Antibody Fv variants against a DUF2180 family protein

The site on this DUF2180 family protein mixes exposed hydrophobic side chains with glutamates on a largely helical surface. A binder has to cover the greasy parts while compensating for the water it strips from the charged ones. The structures and outcomes described here are computed by a structural model, so they are plausible but untested.

Target sequence: MKMKCYICKEQGKDTDAVAICIVCGMGVCMEHLVREEVPLWKGDYPFPARKMKKTVPRILCVICHEAYQEE

Starting antibody: VH: QVQLQQSGPRLVRPSQTLSLTCAISGDSTGVLIIKQSWIRQSPSRGLEWLGRTTLLFGQRNDYAVSVKSRITVNPDTSRNQFTLQLNSVTPEDTALYYCAREDIGAKNGKPTRKFYWGQGTLVTVSS VL: QSALTQPASVSGSPGQSITISCTGTSSDVGRKNHVNWYQQHPDKAPKVLLYEVSKHASGVSSRFSGSKSGNTASLTISGLQAEDQADYHCSSSARDRTWVFGGGTKLTVL

Computed backbone of the complex, before any changes:
């Protein structure tokens, strides 16, 4: 069974997902995802975490991305 | 593209309800999240945010504390419009009222955001 | 009595750079990166220039830039032009998903 874009489904369209939102876990197509490069953090208790130079991609649906911006 | 056209009365008596309509026209395809706001402007207070409806599978309203007990912002997607109701007005509610819309979507892995404002409606509250 | 403090007026000559400040508190400007800047010409509605502190609205010149430090956001206009003469407003989110505006700044191009 192919994973479908949940946002397209809400719009009455049948579109394959190309990624999963890391927040809500739903499939999203190319038109409804947001891709970010985020820093990695490293640290051990009790020391504060440090920002590493390396970044990694993360994928969110546009819905979850906007919710994070508002909170 | 999208245009906002305001309508409503220019004169309202104290204690009555001020009702304004913001009609939406034009192309809005690809939009996932819609924020619809009312802002007013007066010489003494400048710009003042009144409230907003956020449409995101559901509806959420947020209102300024100063008017929260008297205000309602309502979407009407079937008629491509949204409205403001402000109850129990006084002369202090005299202002130039604006509707505004913010459309949020995504393209090529990047969020997109577009802003639209109505032309303004000057509302006078007096006897 | 505006929630955010802006200078009442600023002026500059063509080609120069000017900066307009917008100062709030830790409950608004200092809380989140939700500062917007607006340009308003006489008898017209405000137009969004910048959102989220420094991001350009569609069609806005790169001569407009924004930044924030602590409880103060700044709009900088470089290469000042006669058409930049207008009122400039800032806004910020505040607690409980509300929004507040600054008092506005009249920019005069000399």
């Amino acid at each position: 069974m192919k994973m479908k874009c949940y946002i397209c489904k809400e719009q009455g369209k049948d579109t394959d997902a190309v990624a999963i939102c890391i927040v809500c876990g739903m499939g999203v197509c190319m038109e409804h995802l947001v891709r970010e490069e985020v820093p990695l953090w490293k640290g051990d208790y009790p020391f504060p975490a440090r920002k590493m130079k390396k970044t990694v991609p993360r994928i969110l649906c546009v819905i979850c991305h906007e919710a994070y911006q508002e909170e | 593209q999208v245009q906002l056209q305001q309508s409503g009365p220019r004169l309202v008596r104290p204690s009555q309800t001020l009702s304004l309509t913001c009609a939406i026209s034009g192309d809005s395809t690809g939009v996932l999240i819609i924020k619809q706001s009312w802002i007013r402007q007066s010489p003494s207070r400048g710009l003042e945010w009144l409230g907003r409806t956020t449409l995101l599978f559901g509806q959420r309203n947020d209102y300024a504390v100063s008017v929260k007990s008297r205000i309602t912002v309502n979407p009407d997607t079937s008629r491509n419009q949204f409205t403001l109701q402000l109850n129990s007005v006084t002369p202090e509610d005299t202002a130039l009222y604006y509707c505004a819309r913010e459309d949020i979507g995504a393209k090529n892995g990047k969020p997109t955001r577009k802003f639209y404002w109505g032309q303004g409606t000057l509302v006078t509250v007096s006897s | 009595q505006s929630a955010l403090t802006q200078p009442a007026s600023v002026s500059g000559s063509p080609g120069q750079s000017i900066t307009i400040s917008c100062t709030g508190t830790s409950s608004d400007v200092g809380r989140k990166n939700h500062v917007n800047w607006y340009q308003q010409h006489p008898d017209k509605a405000p137009k969004v220039l910048l959102y989220e502190v420094s991001k350009h609205a569609s069609g806005v010149s790169s001569r407009f830039s924004g930044s924030k430090s602590g409880n103060t956001a700044s709009l900088t206009i470089s290469g000042l032009q006669a058409e930049d003469q207008a009122d400039y407003h800032c806004s910020s989110s505040a607690r409980d998903r509300t929004w507040v505006f600054g008092g506005g700044t009249k920019l005069t191009v000399l």

Numbering runs sequentially along each chain and follows no antibody scheme. Antibody residues are marked heavy-chain or light-chain. Each variant is compared with the parent sequence, the best design up to that point.

Heavy-chain I33Y replaces an isoleucine in CDR-H1 that rests against target I63 and E66. Predicted binding is reduced. The variant cannot be placed reliably on the target, so crowding by the larger ring is only a possible explanation.

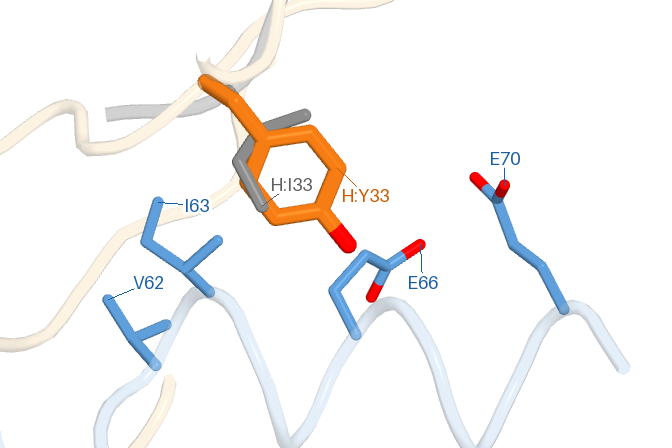
Heavy-chain I33Y is laid onto the parent pose, with the old side chain gray, the new one orange and target V62, I63, E66 and E70 blue. Throughout, dashed lines are the polar contacts of just the one model drawn; the text follows the consensus of the predictions, so the two can differ.

Light-chain H34L + S93L changes a CDR-L1 histidine, which touches target E70 and hydrogen-bonds to the Q69 backbone, and a CDR-L3 serine with no stable contact. Predicted binding is greatly improved, and this becomes the parent sequence. Both leucines lie against target E70, while light-chain R31 and K32 gain hydrogen bonds to the target backbone. Enclosing the glutamate's carbon stem probably outweighs the histidine's lost bond, though neither leucine can be credited alone.

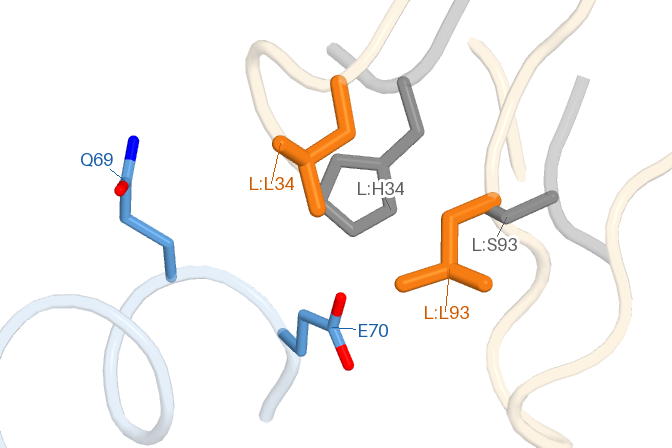
Light-chain H34L + S93L is shown with target Q69 and E70.

Heavy-chain R52S shortens a CDR-H2 arginine that forms a salt bridge with target E70. Predicted binding drops sharply, and no dependable pose emerges. A glutamate flanked by leucines plausibly needs this countercharge, which serine cannot supply.

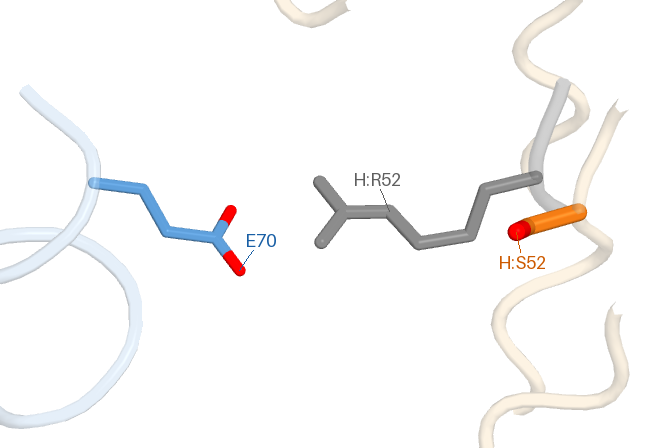
Heavy-chain R52S is shown with target E70.

Heavy-chain G105F + light-chain R31H alters a CDR-H3 glycine that grazes target V62 and an arginine that hydrogen-bonds to the target E71 backbone. The result is a large reduction in predicted binding. Neither new residue holds a contact, the antibody shifts, and heavy-chain G109 loses its backbone pairing with target R35. Either added bulk in the loop or the histidine's shorter reach could be responsible.

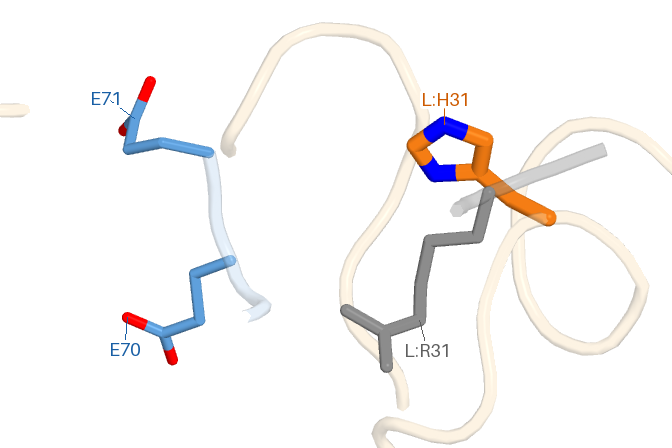
Light-chain R31H is shown with target E70 and E71.

Heavy-chain L32N + A106K replaces a CDR-H1 leucine lying on target I7, V62 and I63, and a CDR-H3 alanine against target H32 and V62. Predicted binding is reduced. The asparagine hydrogen-bonds to target H32 and the lysine to the backbone of target M30 and L33, but the pairing with target R35 disappears. The new polar bonds apparently do not repay that loss and the thinner hydrophobic cover.

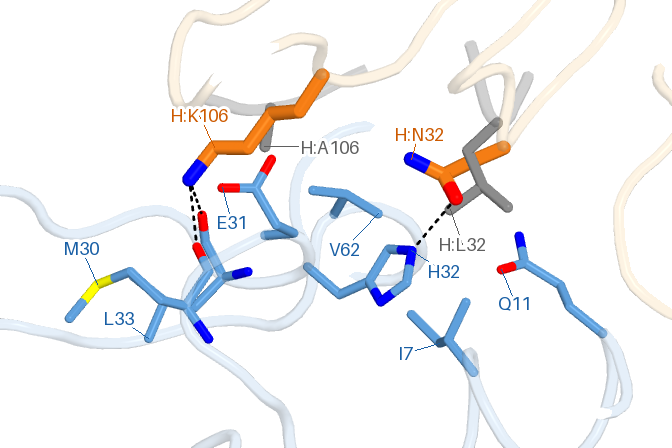
Heavy-chain L32N + A106K is shown with target I7, M30, E31, H32, L33 and V62.

Heavy-chain P111K exchanges a CDR-H3 proline that sits against target V34 and H65. Predicted binding improves, and the mutation joins the parent sequence. The lysine runs along target V62 and H65, hydrogen-bonds to H65 and Q69, and forms a salt bridge with E66. Heavy-chain R113 also gains a bond to target Q69. A long carbon chain ending in a positive charge seems well matched to this partly greasy, partly acidic helix.

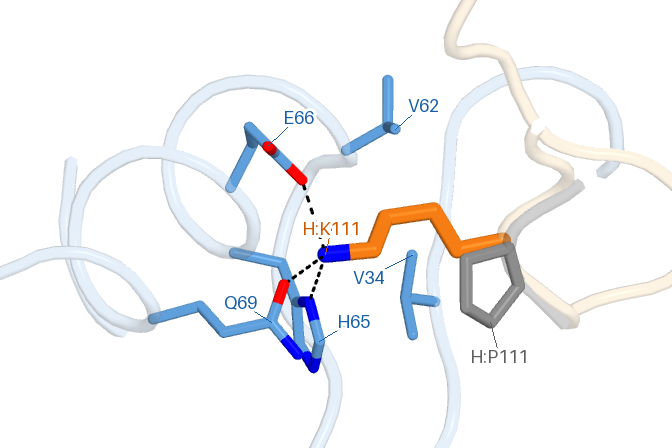
Heavy-chain P111K is shown with target V34, V62, H65, E66 and Q69.

Heavy-chain L32I swaps in an isomer of the leucine that now touches target I7, H32 and V62. Predicted binding is greatly reduced. The position may be sensitive to shape, but without a trustworthy pose the contacts cannot explain the loss.

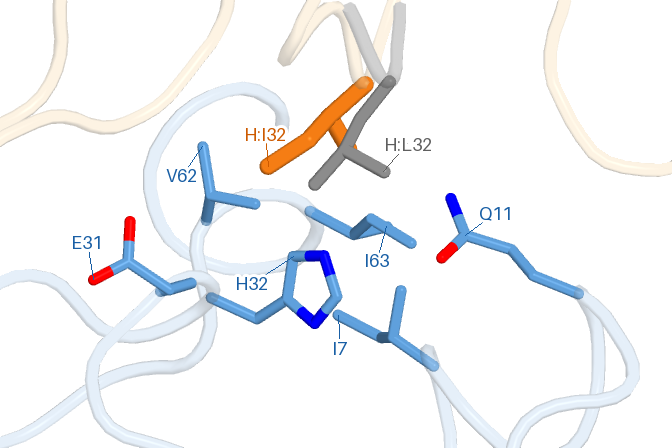
Heavy-chain L32I is laid onto the parent pose beside target I7, H32, V62 and I63.

Heavy-chain L32T + G105L changes the same leucine together with the glycine at the edge of target V62. This pair improves predicted binding, and both mutations are carried forward. The threonine sits on target I7, V62 and I63, the new leucine only brushes V62, and light-chain R31 gains a bond to the target E70 backbone. The benefit could come from the threonine's compact fit or from a less flexible CDR-H3.

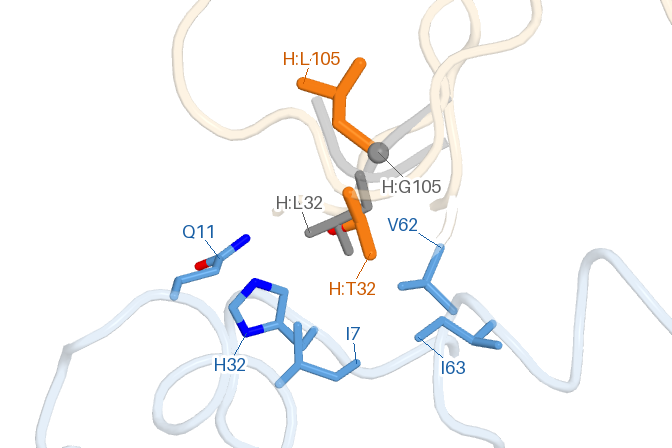
Heavy-chain L32T + G105L is shown with target I7, H32, V62 and I63.

Heavy-chain K111P + light-chain L34S removes the lysine bonded to target H65, E66 and Q69, and the leucine covering target Q69 and E70. Predicted binding falls steeply. The proline touches only target V34 and H65, and the serine bonds to the Q69 backbone. Heavy-chain R113 and light-chain E52 both let go of target Q69, suggesting that a wider polar network has come apart.

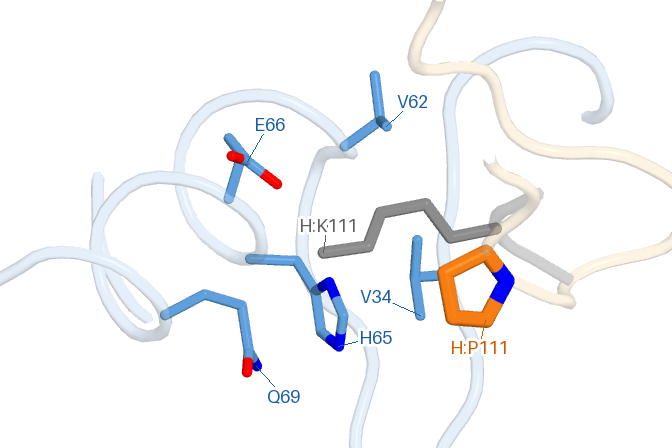
Heavy-chain K111P is shown with target V34, V62, H65, E66 and Q69.

Heavy-chain T32W + R113N replaces the threonine on target I7, V62 and I63, and a CDR-H3 arginine that pairs with target E66 and bonds to Q69. Predicted binding is much reduced. The tryptophan meets target I7, Q11 and H32 but leaves V62 and I63, and the asparagine finds no lasting partner. Displaced packing and the missing salt bridge may both contribute.

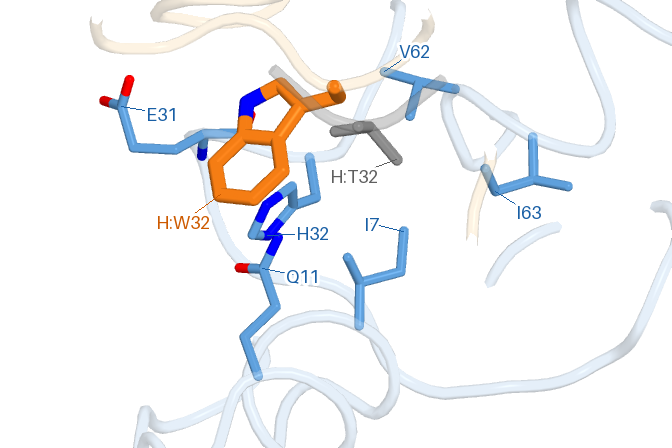
Heavy-chain T32W is shown with target I7, Q11, H32, V62 and I63.

Heavy-chain F57L + A106V alters a CDR-H2 phenylalanine spanning target Y6, I7, E10 and I63, and the alanine beside target H32 and V62. Predicted binding is essentially unchanged, so the parent sequence stays. The leucine keeps the ring's contacts except target I7, and the valine meets target E31, L33 and V62. Both positions may tolerate modest hydrophobic substitutions, although opposing effects could also cancel.

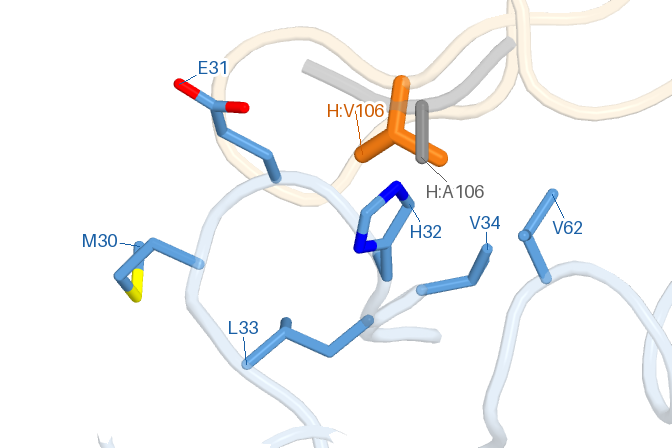
Heavy-chain A106V is shown with target E31, H32, L33 and V62.

Heavy-chain K111P + light-chain K32R replaces the lysine engaging target H65, E66 and Q69, along with a CDR-L1 lysine bonded to the target E71 backbone. A reduction in predicted binding follows. The arginine keeps that bond and adds packing against target E71, whereas the proline makes no polar contacts. That points to the proline as the likelier cause, consistent with the earlier single mutation there.

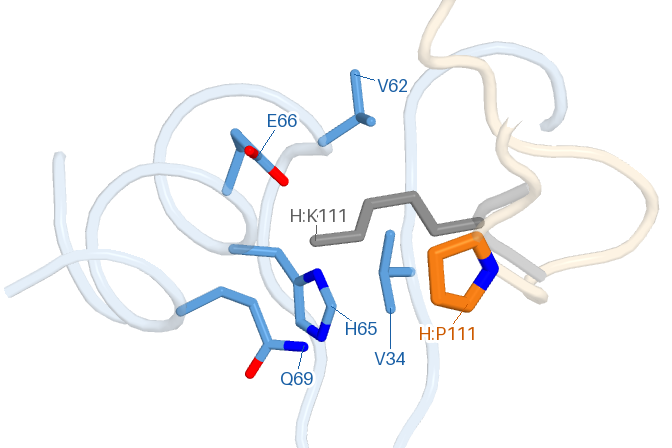
Heavy-chain K111P appears beside target V34, V62, H65, E66 and Q69.

Heavy-chain T32A + L105T trims the threonine on target I7, V62 and I63, and the leucine skimming V62. Predicted binding is strongly reduced. The antibody moves, leaving the alanine in faint contact with target V23 and the new threonine without a regular partner, and light-chain R97 loses its salt bridge to target E70. Alanine may be too small to seat CDR-H1, though the CDR-H3 mutation could matter too.

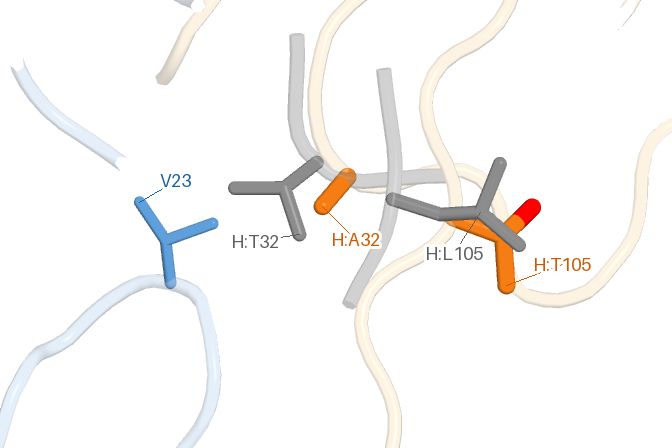
Heavy-chain T32A + L105T is shown near target V23, with the parent laid onto the variant's pose.

Heavy-chain T32Y + I104K changes that same threonine and a CDR-H3 isoleucine in light contact with target V62 and E66. The loss in predicted binding is large. The lysine gains a salt bridge to target E66, but the tyrosine lies on target H32 and V62, away from I7 and I63. Heavy-chain A106 loses its hold on target H32 and V62, so the ring may be displacing it.

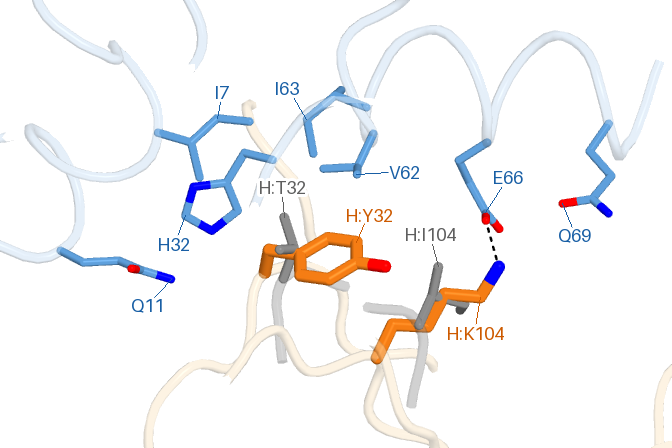
Heavy-chain T32Y + I104K is shown with target I7, H32, V62, I63 and E66.

Heavy-chain F57L + K111R replaces the phenylalanine over target Y6, I7, E10 and I63, and the lysine bonded to target H65, E66 and Q69. Predicted binding is greatly reduced. The leucine again misses target I7. The arginine retains the bonds to target H65 and E66, but Q69 loses its hydrogen bonds from this position, heavy-chain R113 and light-chain E52. Since the leucine is tolerated in another pairing, the bulkier charged group is the likelier problem.

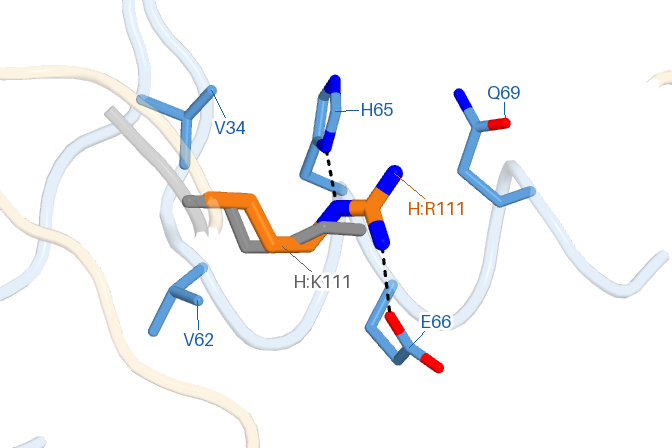
Heavy-chain K111R is shown with target V62, H65, E66 and Q69.

Heavy-chain K35V + F57L combines the same phenylalanine mutation with removal of a CDR-H1 lysine that forms salt bridges with target E66 and E70. Predicted binding declines sharply. The leucine behaves as before, the valine makes no persistent contact, and heavy-chain R52 also loses target E70. Poorer charge compensation of the glutamates is the probable cause.

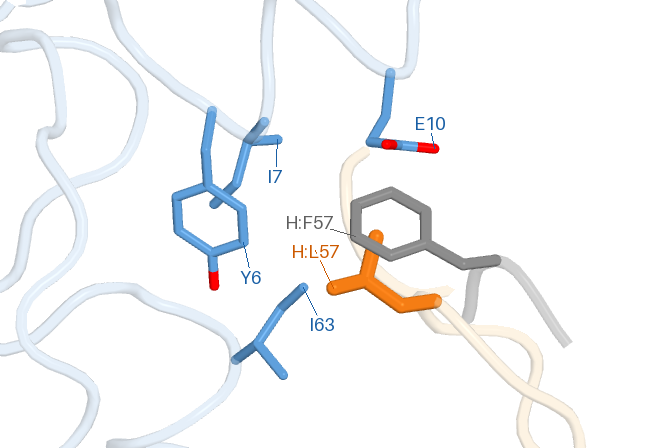
Heavy-chain F57L is shown with target Y6, I7, E10 and I63.

Heavy-chain A106K + light-chain L93H replaces the alanine against target H32 and V62, and the leucine against target E70. Predicted binding is reduced by a wide margin. The lysine and histidine bond to the target backbone at L33 and E70 respectively, but heavy-chain G109 separates from target R35. The other variant with this lysine loses the same pairing, which suggests that it distorts CDR-H3, although neither variant isolates it.

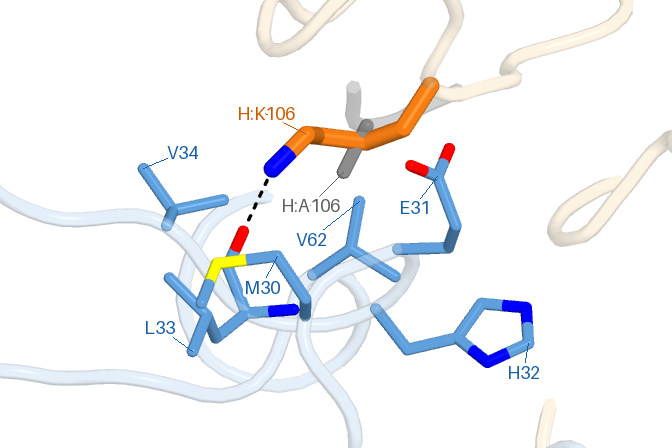
Heavy-chain A106K is shown with target E31, H32, L33 and V62.

The best design carries heavy-chain L32T + G105L + P111K and light-chain H34L + S93L. Its predicted binding is greatly improved over the start, and its interface is modelled with confidence.

Final antibody: VH: QVQLQQSGPRLVRPSQTLSLTCAISGDSTGVTIIKQSWIRQSPSRGLEWLGRTTLLFGQRNDYAVSVKSRITVNPDTSRNQFTLQLNSVTPEDTALYYCAREDILAKNGKKTRKFYWGQGTLVTVSS VL: QSALTQPASVSGSPGQSITISCTGTSSDVGRKNLVNWYQQHPDKAPKVLLYEVSKHASGVSSRFSGSKSGNTASLTISGLQAEDQADYHCSSLARDRTWVFGGGTKLTVL

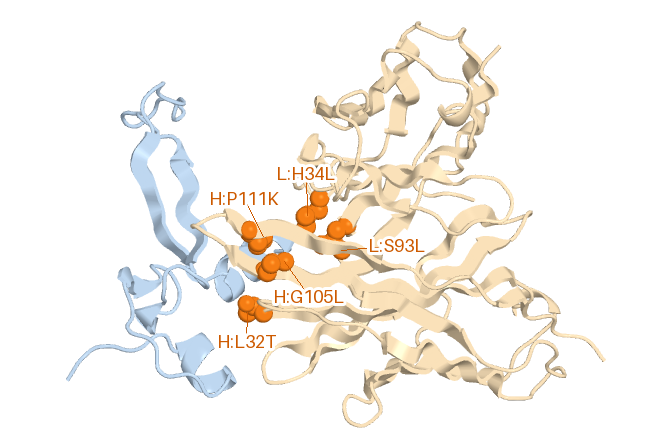
The final complex is shown with the target pale blue, the antibody pale orange and the side chains that differ from the start as orange spheres.

The predictions favor precisely placed positive charge around target E66 and E70. Heavy-chain K35 spans both, heavy-chain K111 and R113 serve E66, and heavy-chain R52 and light-chain R97 serve E70. Lysine is preferred at heavy-chain 111, where it also supports the hydrogen bonds around target Q69. Leucines at light-chain 34 and 93 are favored as a pair against target E70, while light-chain R31 and K32 hold the backbone at the end of the target chain.

On the hydrophobic patch of target I7, V62 and I63, the predictions favor threonine at heavy-chain 32, tested together with leucine at 105, and isoleucine over tyrosine at heavy-chain 33. Heavy-chain L56 and F57 complete the cover. A small nonpolar residue at heavy-chain 106 appears to preserve the backbone pairing of heavy-chain G109 with target R35. The changes to avoid are those that accompany reduced predicted binding: aromatic rings, isoleucine, asparagine or alanine at heavy-chain 32, removal of the glutamates' charged partners, and new polar contacts made at the expense of existing packing or backbone bonds.